# Designing a minibinder against a Kordiimonas NUDIX hydrolase

The surface the binder covers on this Kordiimonas NUDIX hydrolase includes one face of a helix, the strands beside it and nearby loops. It mixes charged side chains with hydrophobic ones.

Target sequence: MSDPKLTKRTELYAHTYLRVVEDRYDHEEEELRYLVKEDPDFSVVGAVTEGGKVLMLRQFRPGPGRFCFDMPAGMIDPGDTALETAHKELLEETGYVAAEMTLVAETYVSAYSTARKHIFLARGCTPIQAPEEEENVVAEPVLMDVEDFIALVRAEPIIDLDCALILADSLGHKLF

Starting binder, a helical design of 79 residues: MEEIKKLVREYIKLAAEFLKKAKNEEQRESIVDKLIKFLETAKGAKKVEGNPEEVETAIVALKVVKRLLPKRKNKLLKQ

Predicted complex (target, then binder):
């Protein structure tokens, strides 16, 4: 069974961080139509410090409408690689530099988004500066012992659960 | 192989200590440039074969640090 072929993409809405298109496909003499979020790919980082703690964020997320625990992450700018973005977002959001940064998975974010998520594990993370402040971002880094991180993952909905589960597995904890 | 991993980790830890103690952005940039040059030299010296990926990721990390240092604070000298 071959993939439907994209025949037309029409922009319906465009703003700095939100772009919605209508995509038309031909499939076996039928026309399919979808609303699609046209998102850039992004990198997300499961980080462990040189001291063995898990490095996360506590960040207000407007979708959930509450503070959530999540992982350092950011959109990949044109011309940047997923690896460069992983290092950049870790540094900007937490002030840490990683000694090791390994791509461990790629996944789709949503069936109706173009974005792929590039999941990295970072080790030997060491602080070199304060996190950067950014307009419309309310966030702070949080260091957790591994046991507290595992308890968090079991107890609460978190952003980027896939990254959190991969990190937990890498630390010897298979949660599900 | 494991020796190069230890070297890279120790250099990142040392870099972090120097960067925290740097008095201005010119000193921070100088520290970062020297560390990048050292790692690029070590990468090319064949003493680190078997682990070029680990050295490369540290180089990328430091280049990202360098990219962000002067851009946020303007190119004008700070007092």
């Amino acid at each position: 069974m071959s993939d439907p072929k994209l025949t037309k993409r029409t922009e319906l809405y465009a703003h700095t961080y939100l772009r919605v298109v209508e995509d038309r496909y031909d499939h076996e003499e039928e026309e399919l139509r979808y609303l699609v979020k046209e998102d850039p790919d992004f990198s997300v980082v499961g980080a462990v410090t040189e001291g063995g703690k898990v490095l996360m964020l506590r960040q207000f997320r407007p979708g959930p409408g509450r503070f959530c625990f999540d992982m350092p992450a950011g959109m990949i700018d044109p011309g940047d690689t997923a690896l460069e973005t992983a290092h950049k977002e870790l540094l900007e959001e937490t002030g840490y530099v990683a000694a090791e940064m390994t791509l461990v998975a790629e996944t789709y974010v949503s069936a109706y988004s173009t974005a792929r998520k590039h999941i990295f594990l970072a080790r030997g993370c060491t602080p070199i500066q304060a996190p950067e402040e950014e307009e419309n971002v309310v966030a702070e880094p949080v260091l957790m012992d591994v046991e507290d991180f595992i308890a968090l993952v079991r107890a609460e909905p978190i952003i980027d659960l896939d990254c959190a589960l991969i990190l937990a597995d890498s630390l010897g904890h298979k949660l599900f | 192989m494991e020796e190069i991993k230890k070297l890279v980790r120790e250099y990142i830890k040392l870099a972090a200590e120097f960067l925290k103690k740097a008095k201005n952005e010119e000193q921070r940039e100088s520290i970062v440039d020297k560390l990048i040059k050292f790692l690029e030299t070590a990468k090319g010296a064949k003493k680190v074969e078997g682990n070029p990926e680990e050295v490369e990721t540290a180089i990328v990390a430091l280049k990202v640090v360098k990219r962000l240092l002067p851009k946020r604070k303007n190119k004008l000298l700070k007092q």

All structures and outcomes here are computed predictions about the interface, not measurements. Substitutions are always in the binder. The starting design has no reliably predicted position on the target, so it begins with no contacts to describe.

## Round 1

Do K5R in helix 1 and R67A in helix 3 strengthen or weaken the predicted complex?

They weaken it, and the starting design stays. The variant also lacks a dependable pose, so contacts cannot explain the difference.

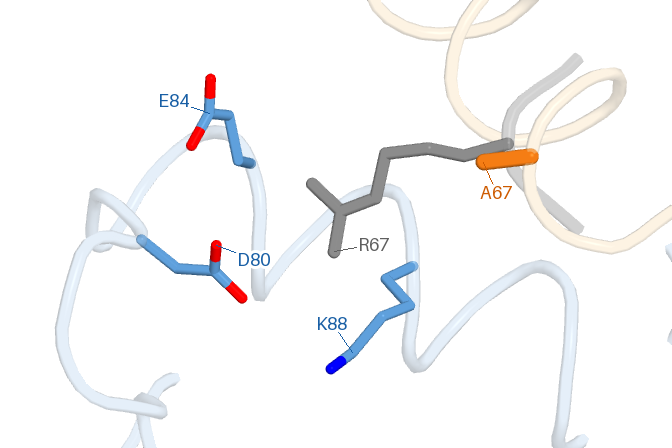
R67A near target D80, E84 and K88, with the old side chain gray, the new one orange and target residues blue. Dashes in these pictures mark polar contacts in a single prediction; the discussion ignores those that don't recur across predictions.

## Round 2

I12A and K13V shorten neighboring side chains in helix 1. Where does this variant stand against the starting design in predicted binding?

Behind it, so neither is kept. The pair removes hydrophobic bulk and a positive charge, but with the binder's placement still uncertain, neither loss can be blamed.

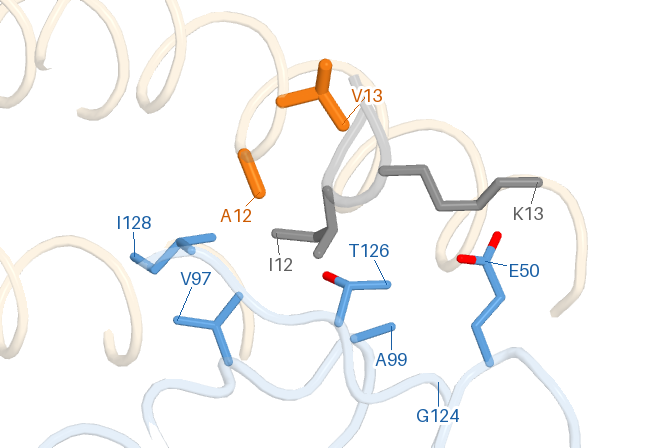
I12A and K13V near target E50, V97, A99 and T126.

## Round 3

K20R keeps a positive charge in helix 1, while T57N puts an amide in helix 3. Would adopting them improve the predicted complex?

Yes, greatly, and this becomes the best design so far. The binder now has a credible pose. R20 hydrogen-bonds to the backbone of target P127 and rests against I128, while N57 only grazes target L83, H87 and M101. Arginine's long, hydrogen-donating side chain may anchor the loop, though the two substitutions cannot be credited separately.

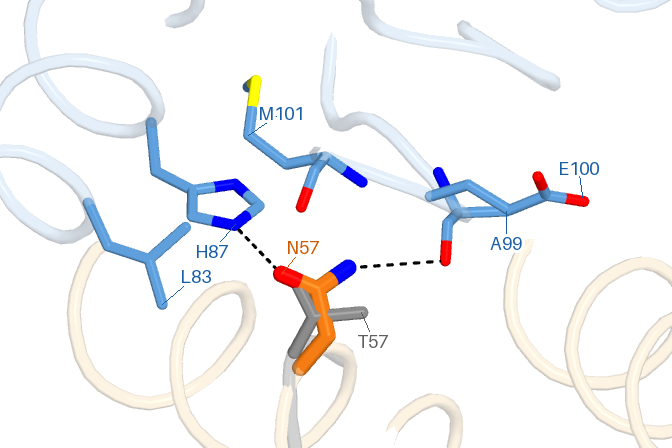
T57N near target L83, H87 and M101.

## Round 4

In helix 1, K13 lies against target E50 and A16 against target T126. Do K13N and A16L strengthen or weaken the predicted complex?

They weaken it severely and are dropped. The binder no longer has a reliable placement. Leucine may be too bulky where alanine already meets the target, and asparagine gives up a positive charge beside a glutamate.

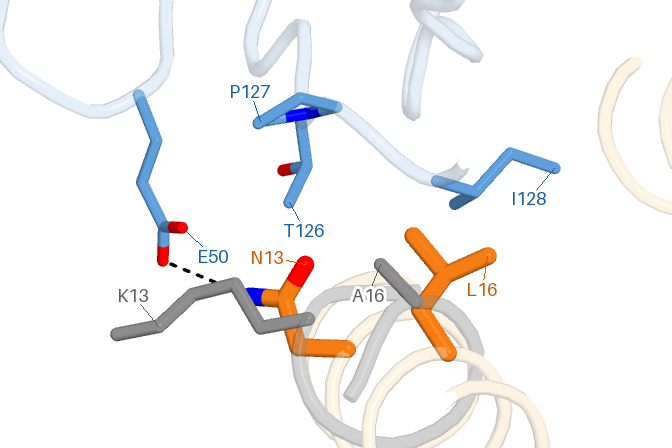
A16L and K13N near target E50, T126, P127 and I128.

## Round 5

K13 touches target E50, and R20 holds the P127 backbone and I128. Where does a K13I, R20T variant stand against the best design so far in predicted binding?

Behind it, so the round 3 design stays. I13 still touches E50, but T20 only brushes P127 and I128, apparently too short to make the hydrogen bond. Binder K5 gains a salt bridge to target E100, and binder R9 escapes a like-charge encounter with target R123, yet these do not compensate.

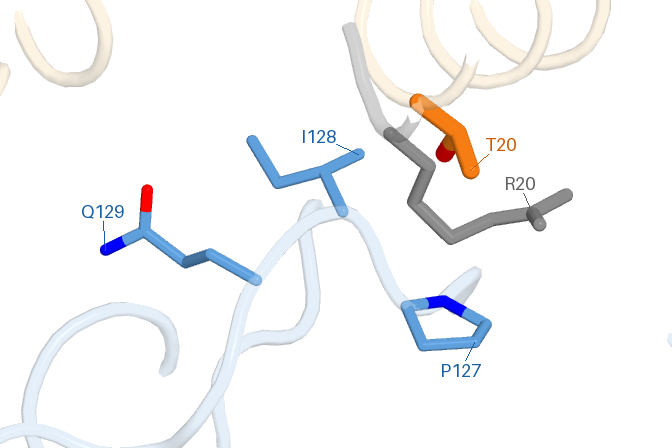
R20T near target P127, I128 and Q129.

## Round 6

Helix 3 lies along the target's helix, with V60 against L83, E84 and H87, and L68 against K88, L91 and E92. Would V60F with L68D improve the predicted complex?

No, it is a major setback and is discarded. No trustworthy pose remains. Phenylalanine may crowd the helices apart, while aspartate would replace hydrophobic packing with a negative charge near target E92.

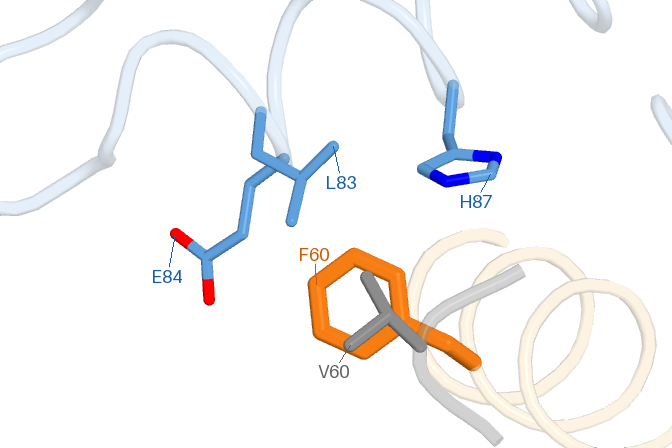
V60F near target L83, E84 and H87.

## Round 7

A61 sits against target H87, and L68 against target K88, L91 and E92. Do A61T and L68N strengthen or weaken the predicted complex?

They weaken it sharply, leaving the pose uncertain, and neither is kept. Asparagine is neutral, so repulsion cannot be the cause here. Lost hydrophobic packing would fit both replacements of L68, although the branched threonine at 61 could also be responsible.

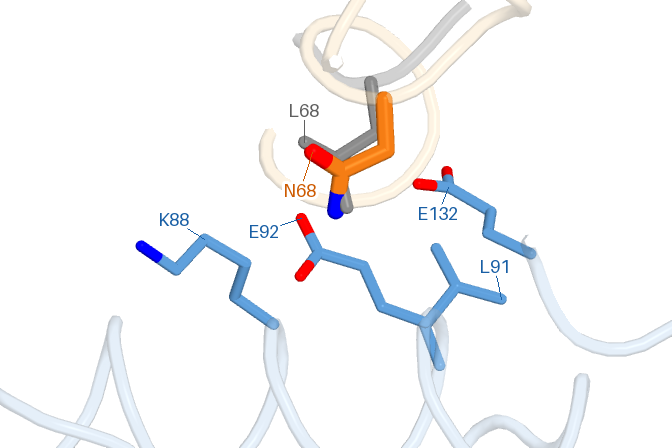
L68N near target K88, L91, E92 and E132.

## Round 8

N57 lightly touches target L83, H87 and M101, while R72 in helix 4 has no lasting target contact. Where does an N57S, R72K variant stand in predicted binding?

About level with the best design so far, which stays. S57 hydrogen-bonds with target H87, and binder R9 is no longer close to target R123. These favorable-looking changes bring no clear gain, but they suggest that position 57 accepts more than one small polar residue.

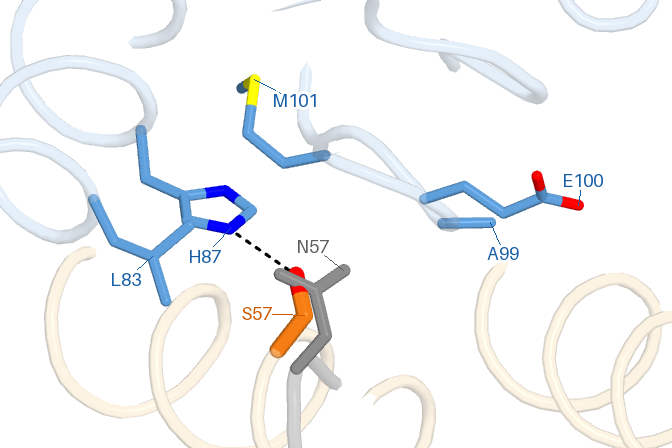
N57S near target L83, H87 and M101.

## Round 9

R9 in helix 1 touches target A99 and forms a salt bridge with E100, but also lies near the positive R123. E54 in helix 3 has no regular partner on the target. Would R9H with E54I improve the predicted complex?

Yes, and both are carried forward. H9 packs against A99, E100 and R123 and hydrogen-bonds to E100. A mostly neutral histidine probably keeps the polar link without repelling R123. Binder K5 also settles against E100, and binder R67 is no longer near the like charge of target K88. I54 stays off the target, though an indirect contribution is possible.

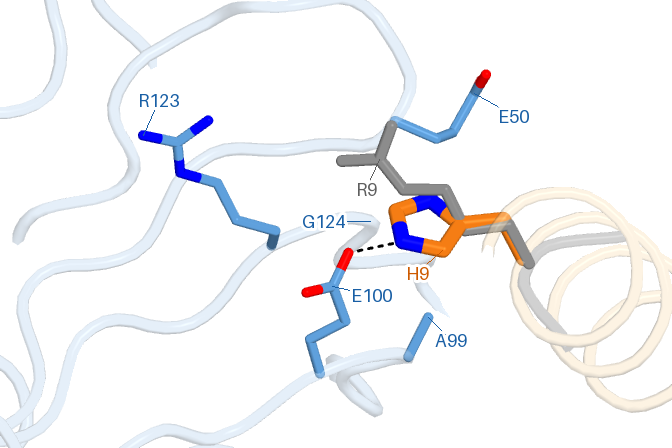
R9H near target A99, E100 and R123.

## Round 10

A16 touches target T126, while R20 engages the P127 backbone and I128. Do A16L and R20I strengthen or weaken the predicted complex?

They weaken it greatly, so the round 9 design stands. The pose becomes unreliable, as in the earlier variant with A16L, which adds to the suspicion of crowding. Isoleucine at 20 also cannot supply arginine's side-chain hydrogen bond.

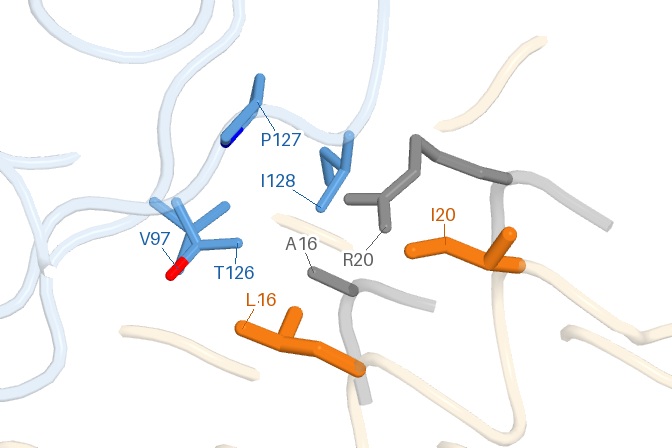
A16L and R20I near target T126, P127 and I128.

## Round 11

A61 rests on target H87, and R67 forms a salt bridge with target D80. Where does an A61I, R67Y variant stand in predicted binding?

Far behind the best design so far, and it is set aside. The binder cannot be placed with confidence. Isoleucine may not fit against H87, and tyrosine lacks the charge to pair with D80. Either could account for the result.

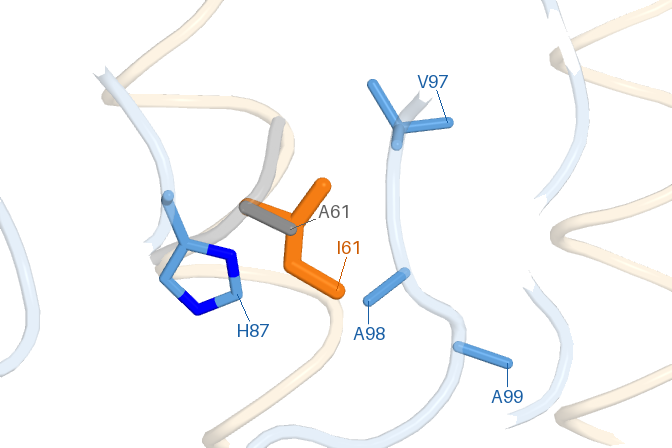
A61I near target H87, V97, A98 and A99.

## Round 12

I12 packs against target A99, and R72 makes no consistent target contact. Would I12M with R72H improve the predicted complex?

Yes, and this becomes the best design so far. M12 reaches target V97 as well as A99, suggesting that a flexible, unbranched side chain suits this hydrophobic strand. Binder L19 gains packing against target I128, while binder A16 eases away from T126. H72 has no stable contact, so methionine is the likelier contributor, though it is not tested alone.

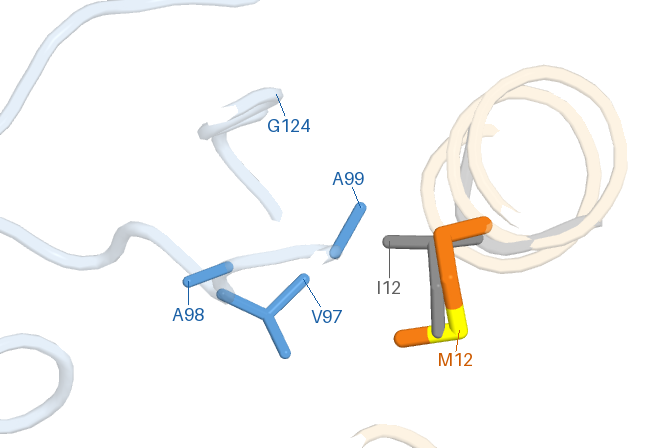
I12M near target V97, A98 and A99.

## Round 13

I4 has no persistent target contact, while K13 now both touches target E50 and forms a salt bridge with it. Do I4V and K13P strengthen or weaken the predicted complex?

They weaken it and are not kept. P13 still touches E50 but cannot pair with its charge, and proline may distort helix 1. Binder A16 returns to target T126, while binder R28 loses its hydrogen bond to target Q129.

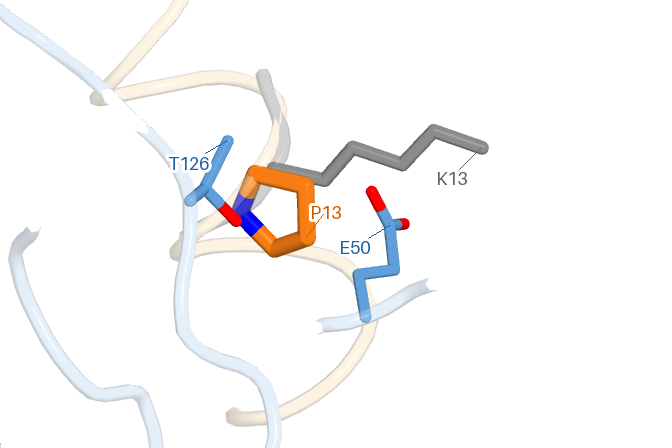
K13P near target E50 and T126.

## Round 14

Neither L14 in helix 1 nor S30 in helix 2 keeps a contact with the target. Where does an L14F, S30E variant stand in predicted binding?

Roughly level with the round 12 design, which stays. The new side chains also remain clear of the target, which probably explains the tolerance. The hydrogen bond from binder R28 to target Q129 disappears with no evident cost.

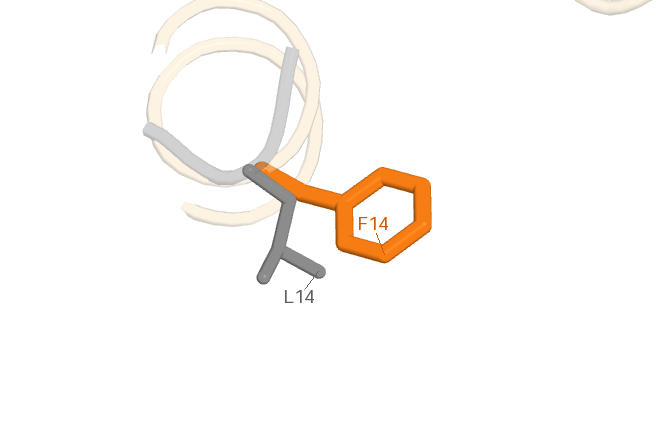
L14F, with no target residue close enough to be drawn.

## Round 15

L19 lies against target I128, and A61 against target H87. Would L19S with A61H improve the predicted complex?

No, it is a large setback and is dropped. The pose is again in doubt. Serine gives up hydrophobic contact with I128, and histidine may overfill the space at 61. Every enlargement of A61 has gone this way, though always alongside another substitution.

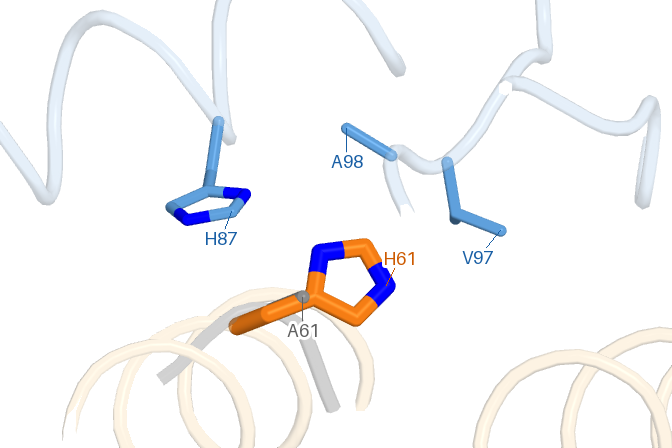
A61H near target H87, V97 and A98.

## Round 16

M12 packs against target V97 and A99, while A16 only skims target T126, P127 and I128. Do M12F and A16R strengthen or weaken the predicted complex?

They weaken it greatly, and neither is kept. F12 adds contact with target A98, and R16 packs against T126 and P127 and hydrogen-bonds to the P127 backbone. However, binder R20 loses that same hydrogen bond and its packing against P127 and I128. R16 appears to displace it, although the bulkier F12 may share the blame.

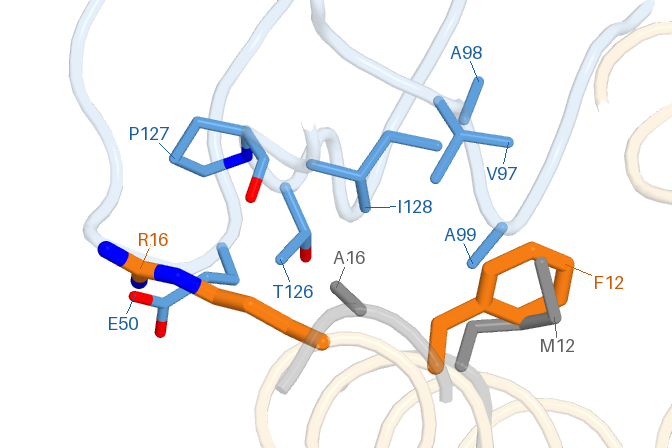
M12F and A16R near target V97, A98, A99, T126, P127 and I128.

## What this target wants from a binder

The best design overall comes from round 12 and carries R9H, I12M, K20R, E54I, T57N and R72H. Its predicted interface is confident and far better than that of the starting design.

Final binder: MEEIKKLVHEYMKLAAEFLRKAKNEEQRESIVDKLIKFLETAKGAKKVEGNPEIVENAIVALKVVKRLLPKHKNKLLKQ

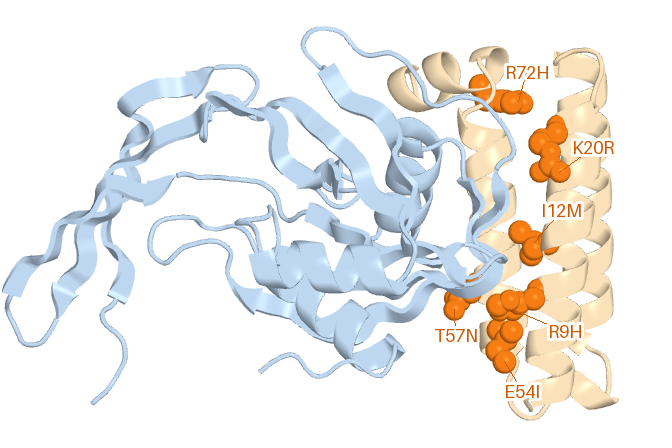
The final complex, with the target pale blue, the binder pale orange and side chains that differ from the start as orange spheres.

Because substitutions come in pairs, preferences at single positions are inferences. In helix 1, the predictions favor a neutral hydrogen-bonding residue such as H9 between target E100 and R123, and a flexible hydrophobic one such as M12 over V97 and A99. They also favor arginine at 20, reaching the target's P127 backbone, with L19 against I128.

In helix 3, they favor compact V60 and A61 at target H87, hydrophobic L68 against L91, and a small polar residue at 57, where asparagine bonds to the target's M101 backbone in the final model. V64 and V65 extend the packing, though neither is varied.

Positive side chains complement the target's acidic residues: binder K5 pairs with E100, K13 with E50, R67 with D80 and K73 with E132. Binder R28 adds hydrogen bonds to target I128 and Q129.

The predictions argue against extra bulk at 16, 60 and 61, polar replacements for L19 and L68, proline within helix 1, and giving up K13 or R20. New contacts are a poor bargain when they displace an existing anchor.